User: Phosphoribosyltransferase domain-containing protein from Alphaproteobacteria offers a site that mixes exposed hydrophobic side chains with acidic and basic ones. How can a 69-residue minibinder cover the greasy parts while accommodating the charges?

Target: MSIEAAPELHYITDQAFLTDVRSVARQITDGDWKPDFVIGIGRGGLVPAVYISHHADLPMLSIDHSSKVPGFADELLAKVAAKSAAGVKLLFIDDINDSGGTIAYVRRLLADNDCEGANLRFAVLINNSRSRATVDYWAQMIDREEDKRWFVFPWEAVGTRNAIIEEALSVPERLA

Starting binder: MTLLEELREYLREFRSWPPLKVYRLRYFAYQLLRSGKITPEERRVVEEILAAIQAYMDEHPERYPRRRD

In silico complex, binder last:
Amino acid sequence: MSIEAAPELHYITDQAFLTDVRSVARQITDGDWKPDFVIGIGRGGLVPAVYISHHADLPMLSIDHSSKVPGFADELLAKVAAKSAAGVKLLFIDDINDSGGTIAYVRRLLADNDCEGANLRFAVLINNSRSRATVDYWAQMIDREEDKRWFVFPWEAVGTRNAIIEEALSVPERLA
Amino acid sequence: MTLLEELREYLREFRSWPPLKVYRLRYFAYQLLRSGKITPEERRVVEEILAAIQAYMDEHPERYPRRRD
Repeated sequence: MSIEAAPELHYITDQAFLTDVRSVARQITDGDWKPDFVIGIGRGGLVPAVYISHHADLPMLSIDHSSKVPGFADELLAKVAAKSAAGVKLLFIDDINDSGGTIAYVRRLLADNDCEGANLRFAVLINNSRSRATVDYWAQMIDREEDKRWFVFPWEAVGTRNAIIEEALSVPERLA
Repeated sequence: MTLLEELREYLREFRSWPPLKVYRLRYFAYQLLRSGKITPEERRVVEEILAAIQAYMDEHPERYPRRRD
């Protein structure tokens, strides 16, 4: 065991991504709940959201909850909450529901702004059964107690190996 | 140098390290806890390292920005 050790990287192929995003899109189009908008949670949810937007012929919005742009996401989420209260059905897309932190944060801000919960749903490509947050749609289920791999989606694979490892090391919930 | 001595040195020095090295130390600490093969004294220092790193990262968001999930 060495201080130089790194997490195991698992690169998701373009074909595996396309299979997963089509699976999620089909679950939505085959269901009774018909969203009016798709909302990509940036950055990881933006690419899946674009594909779902095209597949289902739905307009798309984007948000970013990153701490690097403080307060900006809060203002956008307040407007989204108002749309939900006015009857607009909104589907949030992210790449993975791992610890549940992102989804919990988004739900908290929406609730603080008097959203209508029946008009809000969440979808991911990879869903962790141990997450503190639930989602409505997913392609793949993992159990983080058993699967410690760091997933690298196709759009992330353009980064250097060192940058990918640094990001993986920076997310303590996925490493514990 | 023993593992315990190395851990104590890391606890004393990590604040001077570049961010990547601090991230590696945190990962190493998690692996030691998961291994179950450390002494009670080593475990106490590892837990202290994790707490100190978290406090330091919270104090320096410009160097340790919060990552998504």

Model: The binder's second helix lies against the target's N-terminal segment and C-terminal helix, while its tail reaches loops nearby. All structures and outcomes here are model predictions, untested by experiment. The baseline is the best design so far, initially your starting binder.

User: Is Leu20→Met + Pro65→Arg + Arg68→Tyr worth pursuing for binding?

Model: Not for binding; it is predicted to be essentially unchanged, so the baseline stays. Met20 extends leucine's contact with target Glu166 to Ile165 and Leu169. However, Arg65 finds no steady partner, and Tyr68 gives up target His65 and only grazes Arg174.

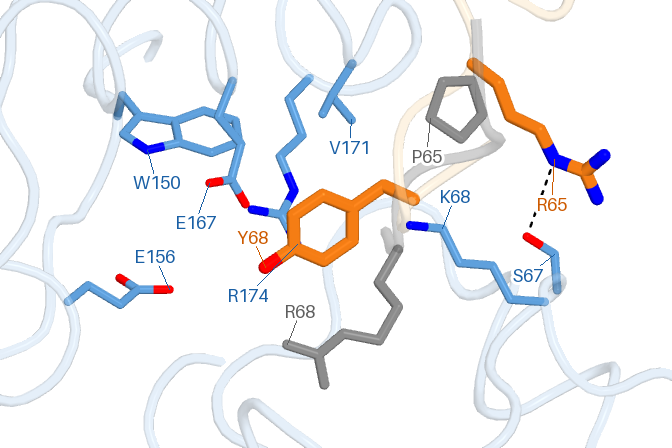
Arg68→Tyr and Pro65→Arg near target Ser67, Lys68 and Arg174, with old side chains gray, new ones orange and target residues blue. Throughout, dashed lines are the polar contacts of just the one model drawn; some don't hold up in repeat predictions, and the text doesn't count them.

User: Does Tyr23→His + Arg34→Ala + Arg67→Tyr show enhanced affinity over the baseline?

Model: No, predicted affinity is comparable, and the baseline stands. His23 keeps target Leu169 and Ser170 but loses Glu166. Ala34 removes a positive charge near target Lys148, while Tyr67 trades a hydrogen bond to Ser170 for contact with Glu167. Gains and losses may cancel.

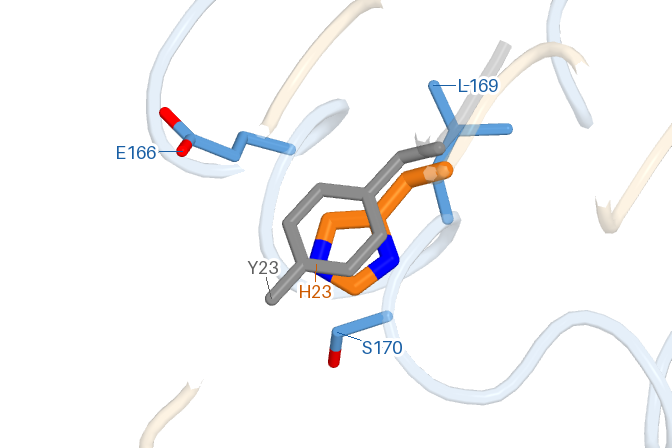
Tyr23→His beside target Glu166, Leu169 and Ser170.

User: Tell me what Tyr23→Arg + Leu25→Gln does to affinity.

Model: It lowers predicted affinity, and the candidate is dropped. In the baseline, Tyr23 rests against target Glu166, Leu169 and Ser170, and Leu25 against Ile3. Both mutations make hydrophobic contact points more polar, but the complex cannot be modelled reliably, so the cause is uncertain.

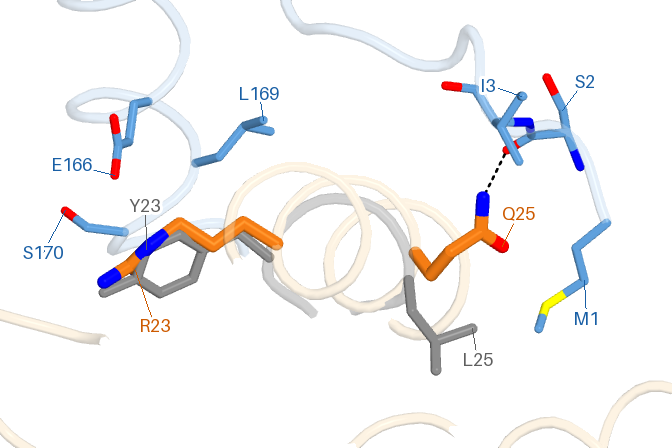
Tyr23→Arg and Leu25→Gln with target Ile3, Glu166, Leu169 and Ser170.

User: What would you anticipate from Leu20→Phe + Leu25→Ile + Asp69→Gln?

Model: Essentially no change in predicted binding, so none is kept. Phe20 adds contact with target Leu169, while Ile25 nearly loses Ile3. At the tail's end, Gln69 still hydrogen-bonds to target Ser99 but loses aspartate's bonds to the Ser99–Gly101 backbone, reaching Thr102 and Glu173 instead.

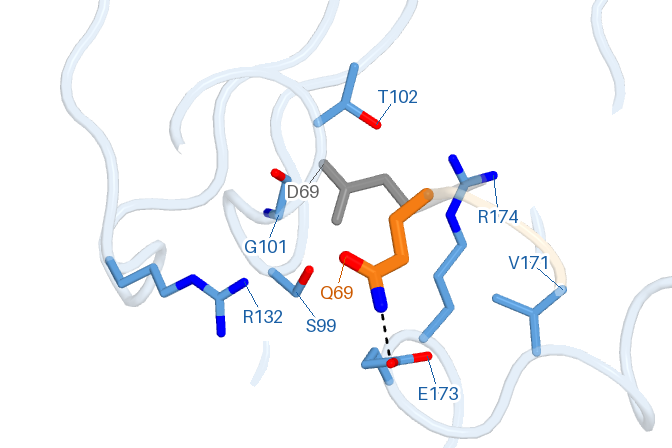
Asp69→Gln among target Ser99, Gly101, Thr102 and Glu173.

User: Which direction does affinity move with Arg24→Lys + Asp69→Arg?

Model: Upward, by prediction, making this the new baseline. Lys24 exchanges hydrogen bonds to the backbone of target Glu4 and Ala5 for a salt bridge with Glu4. Arg69 forms a salt bridge with target Asp95 and lies against Ile96 and Trp150. Its long, charged side chain plausibly suits this acidic and hydrophobic patch despite the target's nearby Arg174, though either mutation could supply the gain.

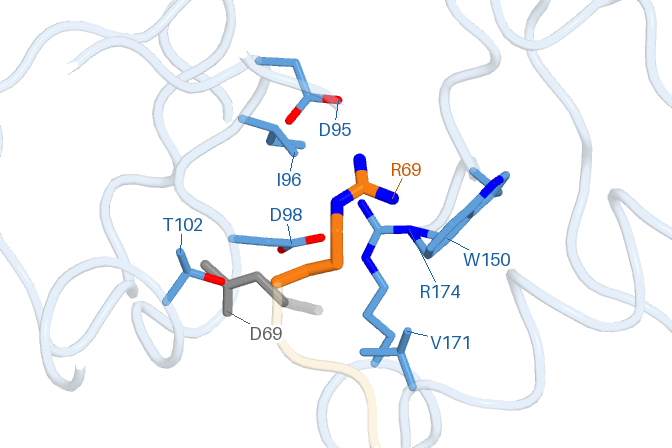
Asp69→Arg beside target Asp95, Ile96, Trp150 and Arg174.

User: Is the Lys24→Tyr + Arg67→Phe version a better binder than the baseline?

Model: No, it is predicted to be poorer and is set aside. Tyr24 spreads across target Glu4, Ala5, Ala6, Ile165 and Leu169 but forfeits the salt bridge. Phe67 loses the hydrogen bond to target Ser170 and merely brushes Ser67 and Lys68. The broader contact at 24 may not repay those losses.

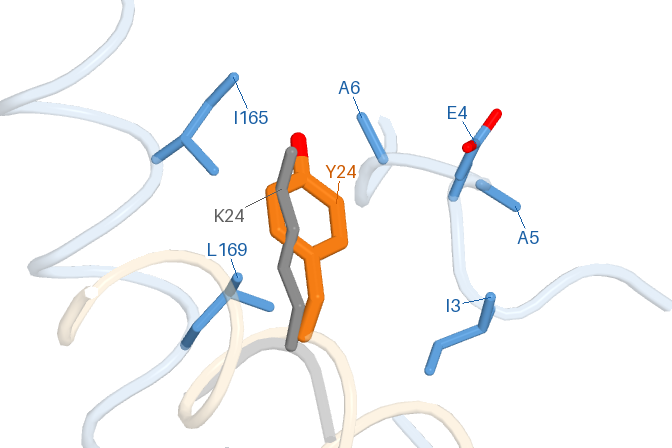
Lys24→Tyr with target Glu4, Ala5, Ala6, Ile165 and Leu169.

User: Is Leu20→Phe + Arg67→Gln worth pursuing?

Model: No, it is predicted to bind far worse, and the baseline holds. Leu20 touches target Asn162 and Glu166 in the baseline, and Arg67 bonds to Ser170, but this candidate has no dependable modelled placement. Phe20 appeared earlier without evident harm, which casts suspicion on Gln67, although the surrounding sequence differs.

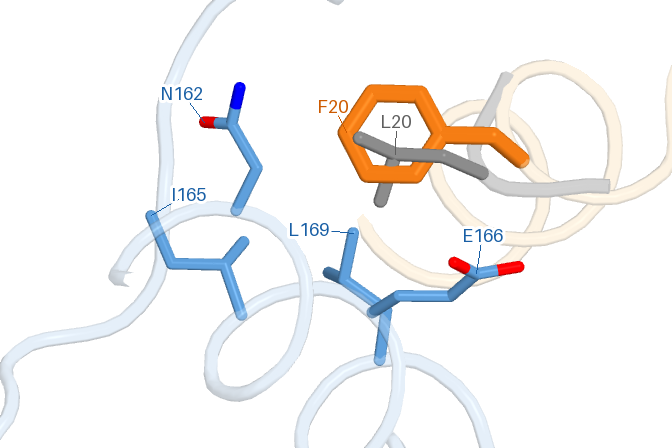
Leu20→Phe near target Asn162, Ile165, Glu166 and Leu169.

User: Does Tyr23→Arg + Gln31→Arg enhance affinity?

Model: Yes, predicted affinity is enhanced, and both carry forward. Arg23 retains target Leu169 and Ser170, though not Glu166. Arg31 keeps glutamine's contact with target Met1, adds Ala176 and hydrogen-bonds to the Ser2 backbone, so its length seems useful for spanning both ends of the target chain. Binder Tyr27 and Tyr30 also gain target Pro172. Since Arg23 is accommodated here, Gln25 becomes the likelier cause of the earlier decline.

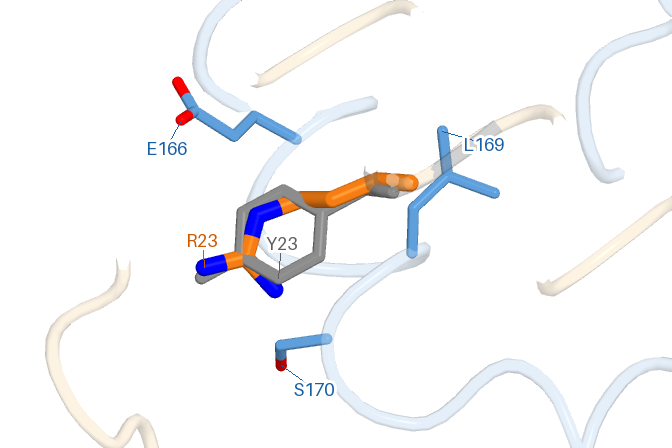
Tyr23→Arg alongside target Glu166, Leu169 and Ser170.

User: Tell me what Lys24→Leu + Arg26→His does to affinity.

Model: It raises predicted affinity, so the baseline takes both. Leu24 abandons the salt bridge with target Glu4 for contact with Leu169, while His26 sits against Pro172 as arginine did. Pairing two leucines may be worth more than an exposed ion pair, which competes with water, but the mutations' effects cannot be separated.

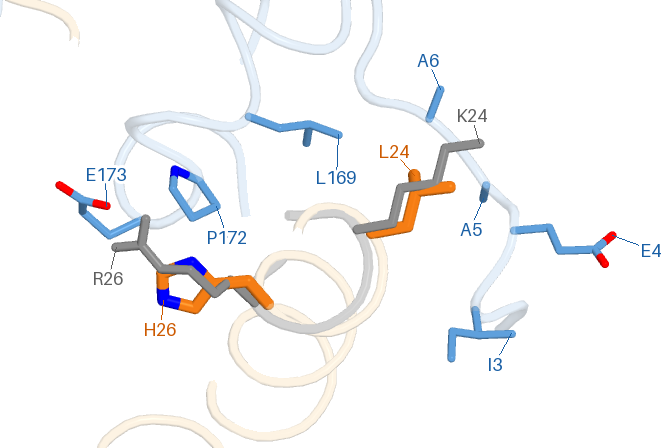
Lys24→Leu and Arg26→His with target Glu4, Leu169 and Pro172.

User: What outcome would you expect from Tyr30→Phe + Arg69→Lys?

Model: Much the same predicted binding, leaving the baseline in place. Phe30 preserves contact with target Pro172 and Glu173, suggesting the hydroxyl is dispensable. In the current baseline, Arg69 meets target Ile96, Trp150 and the Phe151 backbone and pairs with Glu156. Lys69 pairs with Asp94 and Asp95 instead, so either cation finds an acidic partner.

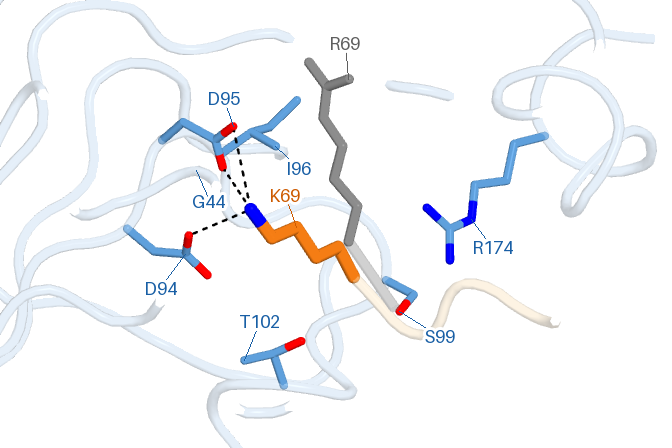
Arg69→Lys near target Asp94, Asp95, Ile96 and Ser99.

User: Which way does affinity go with Phe28→Tyr + Arg34→Lys + Arg67→Tyr?

Model: Upward in the predictions, and all three join the baseline. Tyr28 covers target Met1, Ser2 and Ile3 just as phenylalanine did. Lys34 stays near the like-charged target Lys148 and keeps a hydrogen bond to the Glu173 backbone, losing the one to Ala176. Tyr67 adds target Glu166 to its Glu167 and Ser170 contacts, and binder Arg23 gains a salt bridge with Glu166. That fuller coverage may help, though Tyr67 also featured in an earlier neutral candidate.

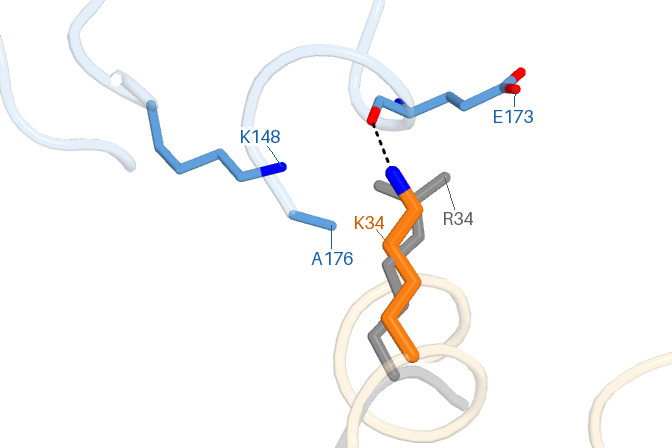
Arg34→Lys beside target Lys148, Glu173 and Ala176.

User: Does Leu24→Ile + Tyr30→Asn make a better binder?

Model: No, a far poorer one by prediction, so it is discarded. Its position on the target is too uncertain to read new contacts. Asn30 removes the ring that covered target Pro172 and Glu173, and Ile24 reshapes the side chain facing Leu169. Both residues also favor helices less than those they replace, so either could be responsible.

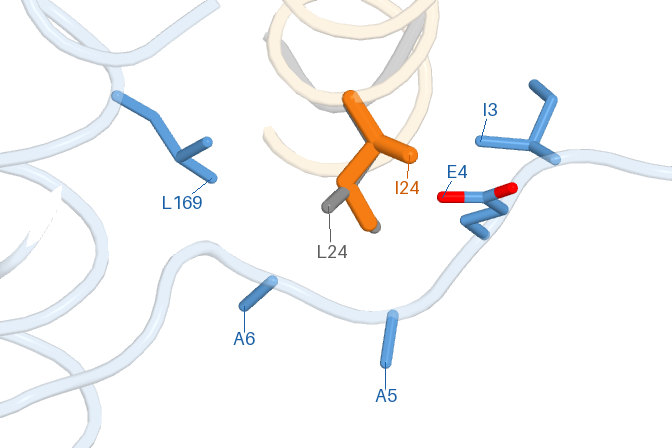
Leu24→Ile with target Glu4, Ala5, Ala6 and Leu169.

User: Is Pro19→Asn + Met57→Ile worth pursuing?

Model: Not for binding, which is computed to stay about level; the baseline remains. Neither original residue has a steady target partner. Asn19 only skims target Glu166, and Ile57, in the third helix, stays off the interface. Binder Arg23 loses its salt bridge, while binder Arg68 gains a hydrogen bond to target Thr102.

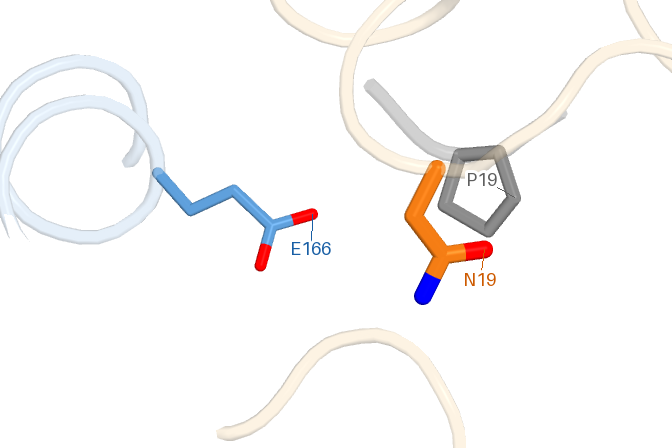
Pro19→Asn near target Glu166.

User: Does Tyr10→Phe + Tyr27→Leu show enhanced affinity?

Model: No, predicted affinity is greatly diminished, and neither is adopted. Phe10, in the first helix, retains contact with target Ile3. Leu27 keeps target Leu169, Pro172, Leu175 and Ala176 but loses Ala6 and Pro7, and binder Arg31 and Lys34 switch hydrogen-bond or charge partners. The likelier cause is that leucine is too short to bridge the target's two ends as tyrosine does.

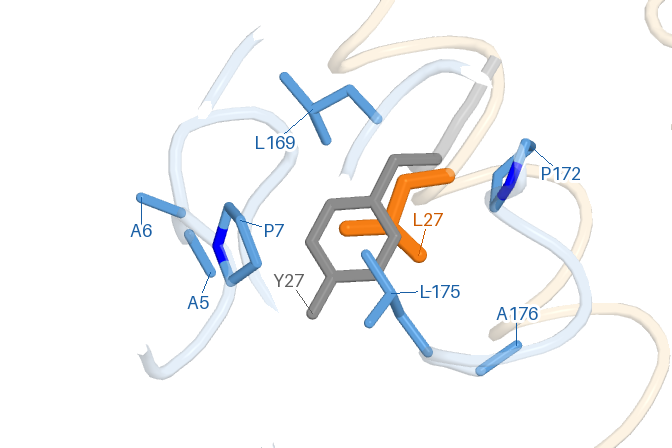
Tyr27→Leu among target Ala6, Pro7, Leu169, Pro172, Leu175 and Ala176.

User: Tell me what Ala29→Leu + Tyr64→Phe does to affinity.

Model: It leaves predicted affinity about unchanged, so the baseline is retained. Neither position, in the second helix or the tail, makes lasting target contact before or after. The added hydrophobicity apparently has nothing on the target to cover.

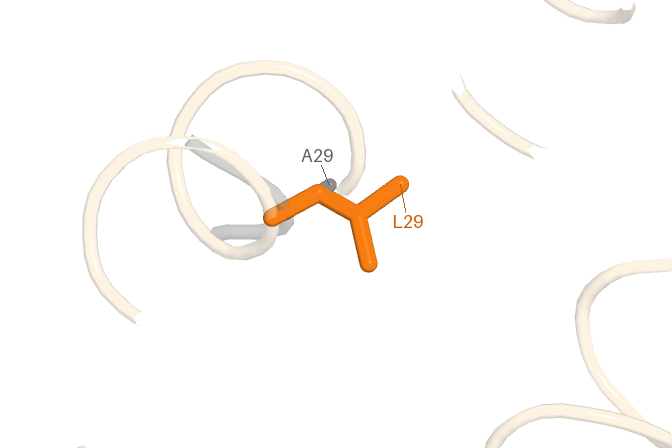
Ala29→Leu, with no target residue close enough to draw.

User: Which design is best overall?

Model: The baseline carrying Tyr23→Arg + Arg24→Leu + Arg26→His + Phe28→Tyr + Gln31→Arg + Arg34→Lys + Arg67→Tyr + Asp69→Arg. It is predicted to bind far better than the starting binder, with a confidently modelled interface.

Final binder: MTLLEELREYLREFRSWPPLKVRLLHYYAYRLLKSGKITPEERRVVEEILAAIQAYMDEHPERYPRYRR

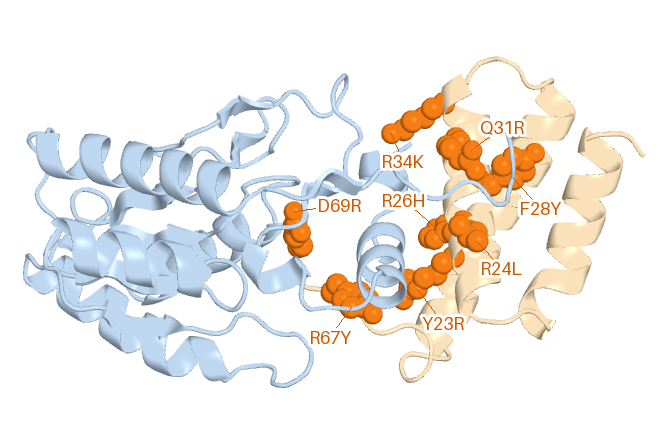
The whole final complex, with the target pale blue, the binder pale orange and side chains that differ from the start as orange spheres.

User: What does this target want from a binder?

Model: The predictions favor a helix that joins the target's two ends, though every candidate combines mutations, so individual roles are inferred. On the binder, that means a large aromatic at 27 spanning target Pro7 and Leu175, another at 30 over Pro172, and leucine at 24 against Leu169. Binder Tyr10, Trp17, Leu25, Tyr28 and Leu32 supply hydrophobic cover for the target's Met1 to Ile3.

Long, positive side chains fit around this core: binder Arg23 by target Glu166, Arg31 by the Ser2 backbone, and arginine or lysine at 69 among the target's acidic residues. Tyrosine at 67 fits along the target's C-terminal helix.

The predictions argue against shrinking the rings at 27 or 30 and placing glutamine at 25 or 67. They also warrant caution with isoleucine or tyrosine at 24 and phenylalanine at 67, and show no benefit from the changes tried at the peripheral positions 19, 29, 57 and 64.